# Antibody substitutions against a Eubacteriales metal-dependent hydrolase

Target, the hydrolase or possibly one domain of it: MSVEQITGLVLTHHDHDHMGSAAEIKRINPHLKIYASAVEAPYISAHEKPLRLRQAEEMQEILPPEQQDFGKAFCEMLRRVEPVQVDVFLRDEELMDWCGGCRIIATPGHTPGHISLLMEKESIVITGDAFVLEDGKPAIANPQFTLDIEQATESMEKLLSLKAKAYYCYHGGLLV

Starting antibody Fv: VH: QVQLQESGPGLVKPSQTLSLTCSFSGFSISSGLSSYGWIRQPSGKGLEWLAYISYNGTKRYNPSLKSRLTISKDTSKNQVSLKITSVTAADTAVYFCARINSHVIAYWGQGTLVTVSS VL: DIQMTQSTSSLSASVGDRVTITCRASQRIHNFFAWYQQKPGKAVKLLIYYADTVRSGVPSRFSGSGSGTDYTLTISSLQQEDFATYFCQQGIRSPWTFGQGTKLEIK

A model of the two together, with the target as the first chain:
């Protein structure tokens, strides 16, 4: 499938490793629709300063001296993330006709507008960063940088309570 | 320089409402991702977390006191407040306000003593 | 609620000693764990966060270790100004809870 054949791209949240090349793909294919939650959209588009960048800047205040250069480089990397406009806002519990039925699940915590996807017929969840696998077990994604740990824990438990046949995690792979 | 200063009544009679204010200087409470909270310590005893209010307005309360607690944030005054209703002698403590950076209580005020006595 | 237990409420030591203070969580807290120092009449100070990261401005003689449910604070060579009460705290789930404290006293 070529980039010109893609009709939609779903962003689970605004973190740099999940936005990837979305802006570049949109330039190559202006017909492409970008989907995300309304809560996440201002940070994806940079109409508001990305929350991850604000967090990183605030943490510089307490980083030990040996970590300060890494923290500055991380902030610079975050400043270079290219924004993209969100074309379609997704809502919690919304059923999309993708793949024979895809339900949007709000999974806030890692970021406030984080979403995950449930392919209902296949009983497959695409988690995003709602959780990851560490040694084959569910764990909070990147807990030092998760914006609300308690909320993230609740979201992870919500997804696991679905008892899906498979969970595809952005980090750590497949849970069956 | 980040500074947190508690302000409170010193003495409160039983059954009344205890009102506490934390004033912040050296930063704006409207501009970051910090949460702001309250911890107390009865004389000679341990620390008890009471509540926090997050950057997006989410409030969490210690369930043992939840029905009596109200936390609020006033960004125009750069202040966070706590109310505790129906106080008893068990509410006598030093009260600390706190700034929480990414789940870490990074800054504490010096504390203000509140005594509940007839 | 997650209980934080410091098994020692008081510890006597001399200047120059290596001191270890331990804390146990009632369940796994995934390193959302901090150590605080309290002296009478002074603001509480954050020493260590995320179990093992020493806050800027804290002397290098302080270190933290542990994972899962068991955590330790180590002072490698005790100084006069280190006589204080030390509290552990979990920050993964509300209510955030503290250990009862360990008072470090001059022997």

The binding site draws mainly on two stretches of the target. One is a helical face bearing L51, R54, Q55, E58, M59, E61 and I62, followed by a loop containing P64. The other runs from loop residues I140, P143, Q144, T146, L147 and D148 into a helix bearing I149, E150 and T153. Both mix hydrophobic side chains with acidic ones.

All contacts and outcomes here are computed from predicted structures of the interface, not measured. Residues are numbered sequentially along each chain, without an antibody numbering scheme. Each mutant is made from, and compared with, the incumbent, meaning the best design so far.

## Light-chain F32M

Light-chain F32, in CDR-L1, rests against target P143 and I149. What happens when a flexible methionine replaces its rigid ring?

Result: The mutant is a far better predicted binder and becomes the incumbent. M32 keeps target P143 and trades I149 for Q144. Elsewhere, light-chain H30 gains a hydrogen bond to target E134, light-chain Y49 meets target M59, and heavy-chain A106 meets target I62, although target E150 loses a salt bridge and a hydrogen bond. Methionine may follow the target loop more closely, letting the wider interface settle.

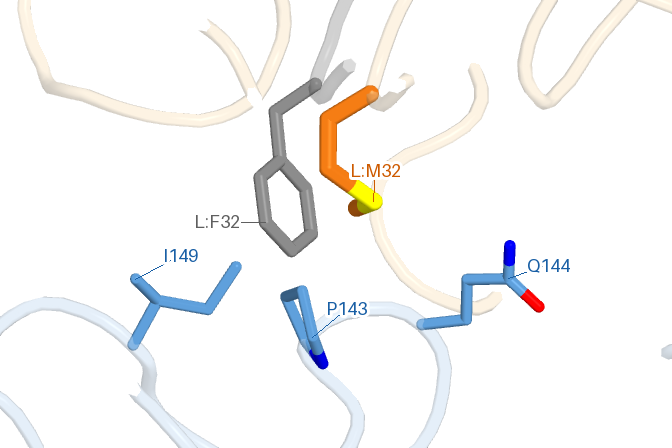
Light-chain F32M, with the old side chain in gray, the new one in orange, and target P143, Q144 and I149 in blue. In every panel, a dashed line is a polar contact in that particular model; the discussion ignores those that don't recur across predictions.

## Light-chain Y49I, Y50F and T53A

Light-chain framework residue Y49 lies against target M59 and I62 and hydrogen-bonds to the I62 backbone. In neighboring CDR-L2, Y50 touches target M59 and Q144, and T53 touches target P64. How does the design fare with isoleucine, phenylalanine and alanine in their respective places?

Result: Together, the substitutions are predicted to weaken binding greatly, and the incumbent stays. F50 and A53 keep their partners, while I49 retains only nonpolar contact with target I62. Target E58 also loses a hydrogen bond from heavy-chain S34 and its salt bridge with heavy-chain R99. The missing polar bonds are a plausible cause, but no single substitution can be blamed.

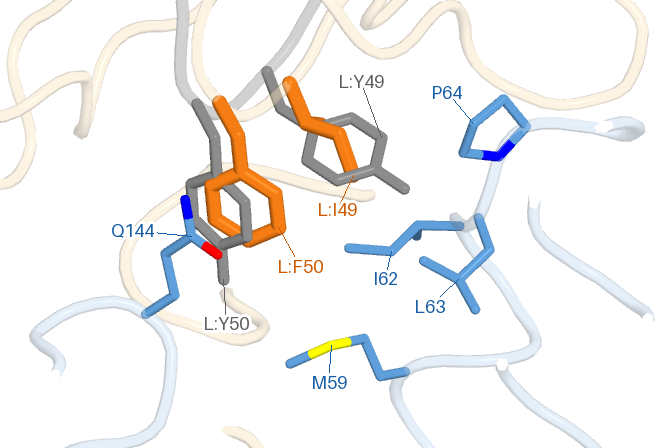
Light-chain Y49I and Y50F with target M59, I62, L63, P64 and Q144.

## Light-chain Y49P

What if light-chain Y49 alone changes, with proline replacing the side chain that covers target M59 and I62 and bonds to the backbone there?

Result: This is a poorer predicted binder and is set aside. P49 only grazes target I62, and heavy-chain S34 loses its hydrogen bonds to target E58. Proline probably lacks the reach for this position, and it has no hydroxyl to offer.

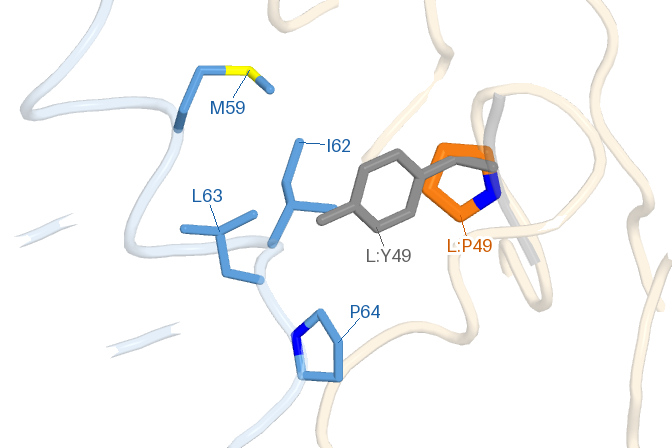
Light-chain Y49P beside target M59, I62, L63 and P64.

## Heavy-chain S102A

In CDR-H3, heavy-chain S102 hydrogen-bonds to target Q55 and sits against M59. What follows when alanine removes its hydroxyl?

Result: Predicted binding weakens, so serine stays. A102 still touches target M59 but cannot bond to Q55. Because the size changes so little, the lost hydrogen bond is the likely cost.

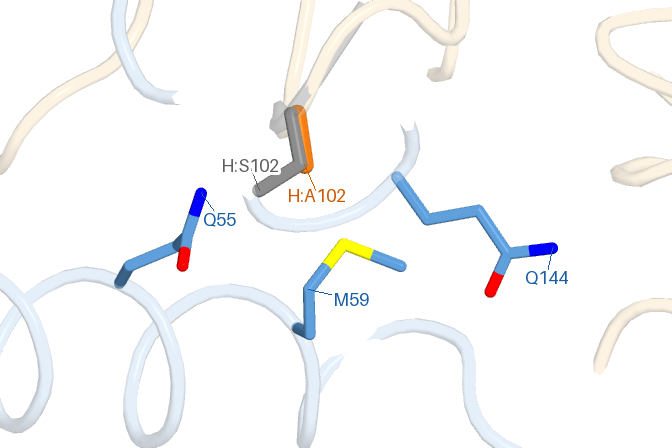
Heavy-chain S102A with target Q55, M59 and Q144.

## Heavy-chain S102L

Leucine offers more hydrophobic surface than serine. How does it do in place of heavy-chain S102, the partner of target Q55 and M59?

Result: The mutant is a far poorer predicted binder and is dropped. Its placement on the target is too uncertain for contacts to be read. Leucine cannot make serine's hydrogen bond and may also crowd the site, though that remains a guess.

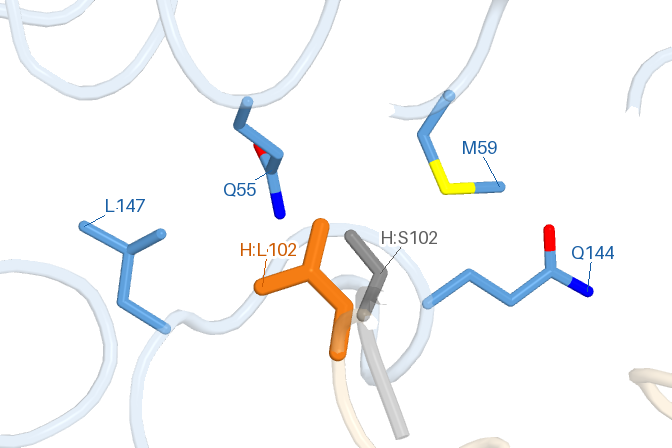
Heavy-chain S102L with target Q55, M59, Q144 and L147.

## Light-chain Y49R

Arginine is long and, like tyrosine, can donate hydrogen bonds. What does it do in place of light-chain Y49, which engages target M59 and I62?

Result: A large loss of binding is predicted, and tyrosine is retained. R49 merely brushes target Q144. Heavy-chain S102 loses target Q55 and M59, and heavy-chain H103 loses its bond to the target T146 backbone. Taken with the isoleucine and proline mutants, this suggests that the position suits an aromatic ring tipped with a hydroxyl.

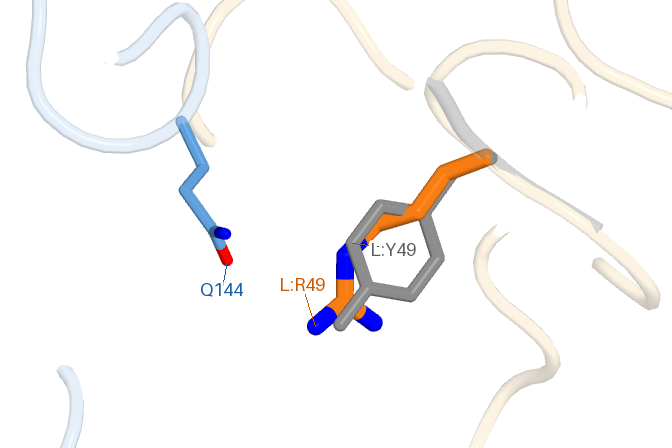
Light-chain Y49R near target Q144, with the old binder superimposed on the new pose.

## Light-chain R55K

Light-chain R55, in CDR-L2, leans on target I62. Does it matter if lysine carries the positive charge instead?

Result: Lysine is predicted to weaken binding and is not kept. K55 still touches target I62. Farther off, heavy-chain L33 loses target L147, while the heavy-chain G32 backbone gains a bond to target R54. These contacts do not clearly explain the decline.

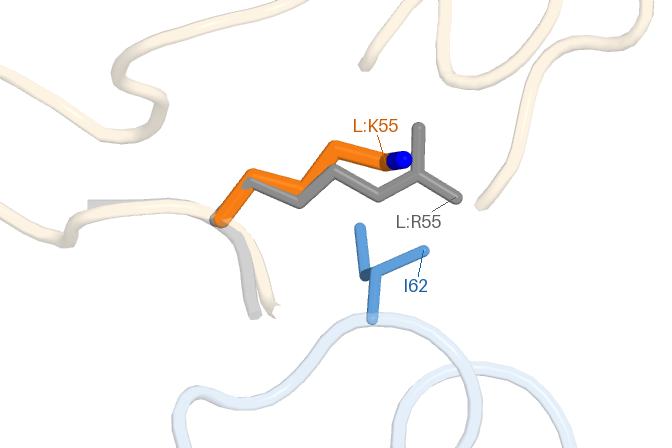
Light-chain R55K next to target I62.

## Light-chain H30S

In the incumbent, light-chain H30 of CDR-L1 hydrogen-bonds to target E134. What is the effect of a shorter serine?

Result: Predicted binding is about the same, and the incumbent stands. S30 loses the bond and only skims target P143, while the heavy-chain G32 backbone bonds to target R54. The histidine's bond may be worth little, or its loss may be offset.

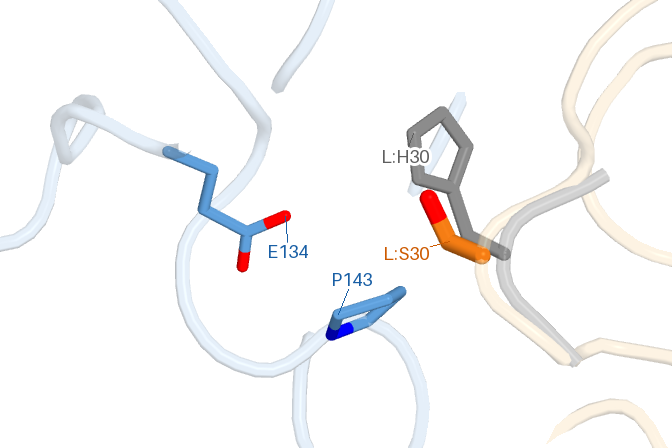
Light-chain H30S with target E134 and P143.

## Heavy-chain N101I

Heavy-chain N101, in CDR-H3, makes only glancing contact with target E58, M59 and E61. What comes of exchanging it for the similarly sized but nonpolar isoleucine?

Result: The substitution is predicted to strengthen binding, and this mutant becomes the incumbent. I101 nestles against target E58, M59 and E61. In the heavy chain, G32 also gains a backbone bond to target R54, while L33 and A106 lose target L147 and I62, respectively. Isoleucine probably suits the methionine and the glutamates' carbon stems, since even acidic residues present some nonpolar surface.

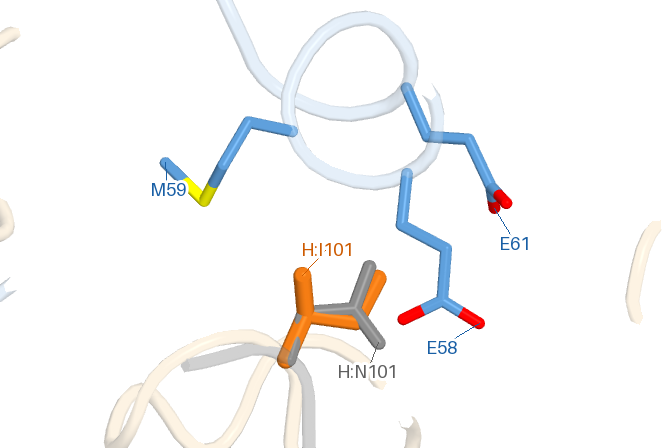
Heavy-chain N101I with target E58, M59 and E61.

## Heavy-chain L33T with light-chain I92W and S94T

Heavy-chain L33, in CDR-H1, touches target L51, R54 and Q55, and its backbone bonds to E58. In CDR-L3, light-chain I92 meets target P143 and I149, while light-chain S94 touches target E150 and bonds to it through the serine's backbone. What happens with tryptophan at 92 and threonines at 33 and 94?

Result: The combination is a better predicted binder, and all three substitutions enter the incumbent. T33 adds a side-chain hydrogen bond to target E58 and exchanges R54 for L147. W92 extends its position's contacts to target I140, and T94 adds a side-chain bond to target E150. Between them, light-chain R93 now engages target T153. Broader hydrophobic coverage and the new bonds may both help, but their shares cannot be separated here.

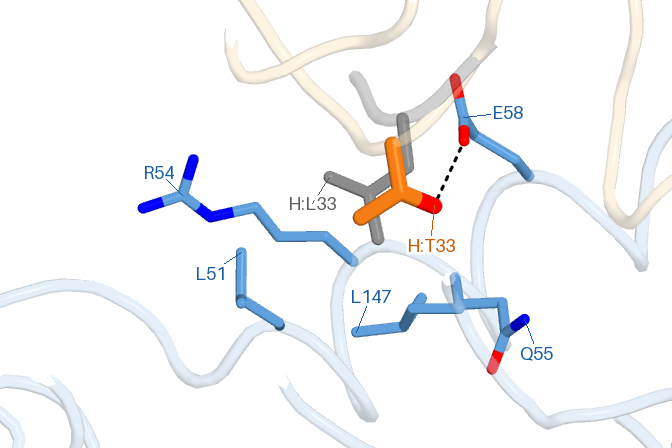
Heavy-chain L33T with target L51, R54, Q55, E58 and L147.

## Light-chain R93K

Light-chain R93, in CDR-L3, lies against target T153 and hydrogen-bonds to it. How does lysine compare?

Result: There is no appreciable change in predicted binding, so arginine remains. K93 loses target T153 and comes just within reach of E150. The T153 contact therefore seems dispensable.

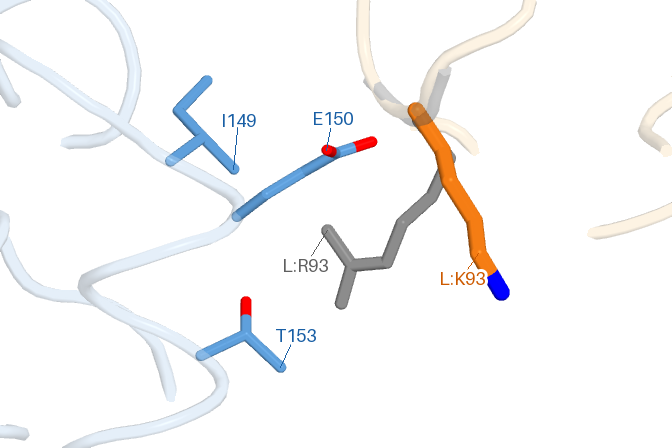
Light-chain R93K with target I149, E150 and T153.

## Light-chain T94Y

Light-chain T94 touches target E150 and bonds to it through both backbone and side chain. What does a bulky tyrosine do here?

Result: The mutant is about level with the incumbent as a predicted binder and is not adopted. Y94 loses the side-chain bond but keeps the backbone bond and stays against target E150. That retained contact may be all this position needs.

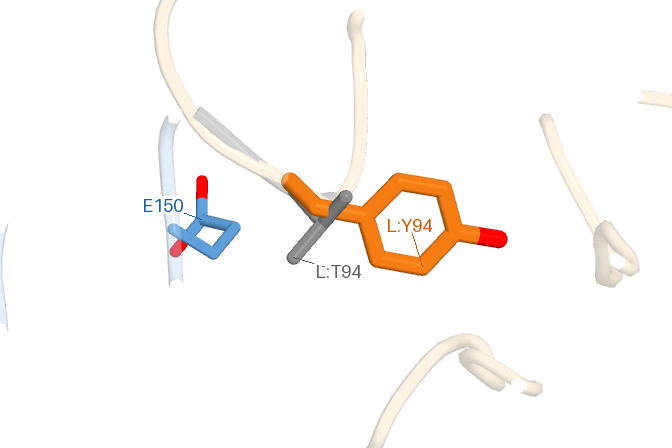
Light-chain T94Y beside target E150.

## Heavy-chain T33I

Heavy-chain T33 contacts target L51, Q55 and L147, and both its backbone and hydroxyl bond to E58. What changes with isoleucine, which is also branched but has no hydroxyl?

Result: Predicted binding holds roughly steady, and threonine stays. I33 loses the hydroxyl bond, keeps the other contacts and adds target R54. Extra packing may compensate, or the hydroxyl may contribute little.

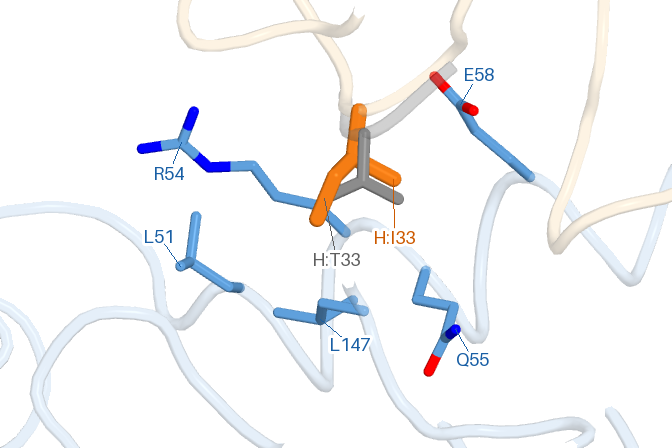
Heavy-chain T33I with target L51, R54, Q55, E58 and L147.

## Heavy-chain T58I

Heavy-chain T58, in CDR-H2, has only faint contact with target D148. How does the design respond to isoleucine there?

Result: Binding is predicted to be essentially unchanged, leaving the incumbent in place. I58 only grazes target D148 and Q151, so both side chains are probably too peripheral to matter much.

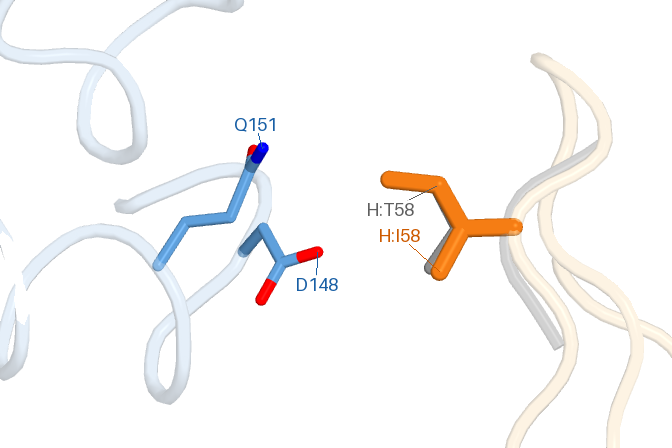
Heavy-chain T58I near target D148 and Q151.

## Light-chain S56M

Light-chain S56, in CDR-L2, touches target I62 and shares a backbone-to-backbone hydrogen bond with it, while its hydroxyl bonds to the target E61 backbone. What if it becomes methionine?

Result: This is neither a clearly better nor a clearly poorer predicted binder, and serine is kept. M56 gives up the bond to target E61 but preserves the interactions with I62. A bond between backbones needs no particular side chain, which may explain the tolerance.

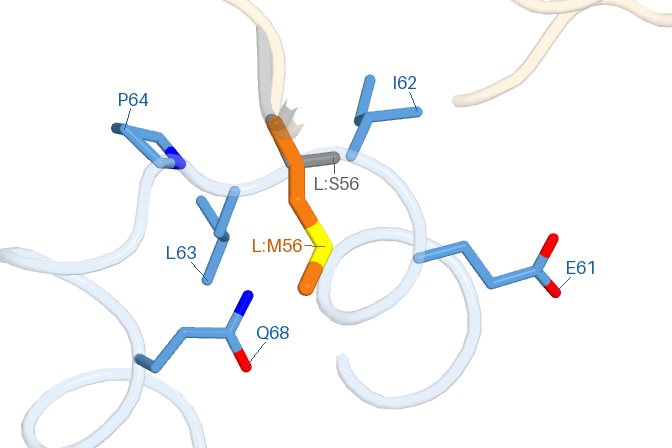
Light-chain S56M with target E61, I62, L63, P64 and Q68.

## Light-chain R93Y

What happens when light-chain R93, which touches and hydrogen-bonds to target T153, gives way to an uncharged tyrosine?

Result: Predicted binding stays much the same, and the incumbent is retained. Y93 also bonds to target T153 and spreads across I149 and E150. As with lysine, the contacts change without evident consequence, suggesting a permissive position.

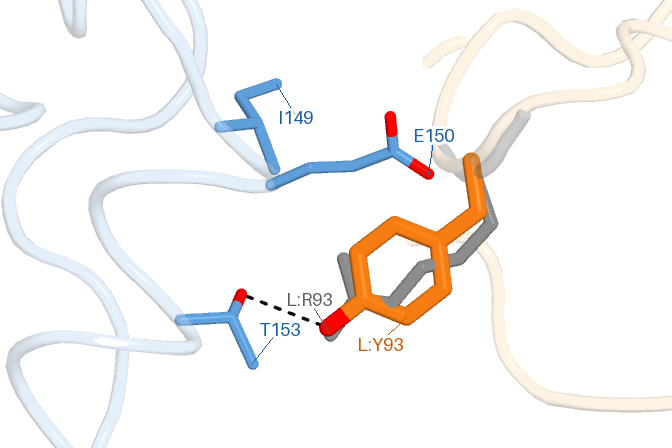
Light-chain R93Y with target I149, E150 and T153.

## The best design

The final incumbent carries heavy-chain L33T and N101I with light-chain F32M, I92W and S94T. It is a far better predicted binder than the starting antibody, and its interface is modelled with confidence.

Final sequence: VH: QVQLQESGPGLVKPSQTLSLTCSFSGFSISSGTSSYGWIRQPSGKGLEWLAYISYNGTKRYNPSLKSRLTISKDTSKNQVSLKITSVTAADTAVYFCARIISHVIAYWGQGTLVTVSS VL: DIQMTQSTSSLSASVGDRVTITCRASQRIHNMFAWYQQKPGKAVKLLIYYADTVRSGVPSRFSGSGSGTDYTLTISSLQQEDFATYFCQQGWRTPWTFGQGTKLEIK

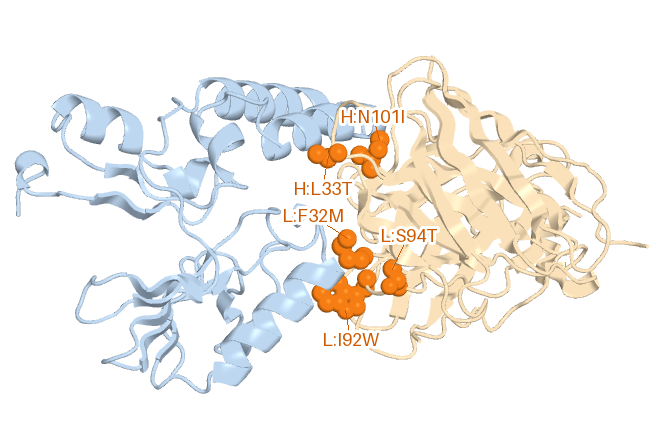
The whole final complex, with the target in pale blue, the binder in pale orange, and side chains that differ from the start as orange spheres.

## What does this target want from a binder?

Along the target helix from L51 to I62, the predictions favor close nonpolar packing combined with well-placed hydrogen bonds. That means a hydrophobic isoleucine at heavy-chain 101, a small hydroxyl-bearing serine at heavy-chain 102 for target Q55, and tyrosine at light-chain 49 for target I62 and its backbone. Arginine is preferred to lysine at light-chain 55. Heavy-chain S34, R99 and Y107 supply polar partners for target E58 and E61, although no mutant tests them directly.

Around target P143, the predictions strongly favor flexible methionine over phenylalanine at light-chain 32. Tryptophan at light-chain 92 covers target I140, P143 and I149, but is supported only as part of a combination. Heavy-chain 33 and 58 and light-chain 30, 56, 93 and 94 tolerate the single substitutions tried, even where a side-chain hydrogen bond is lost.

The predictions argue most clearly against replacing the tyrosine at light-chain 49 and against putting a nonpolar side chain, especially a bulky one, at heavy-chain 102.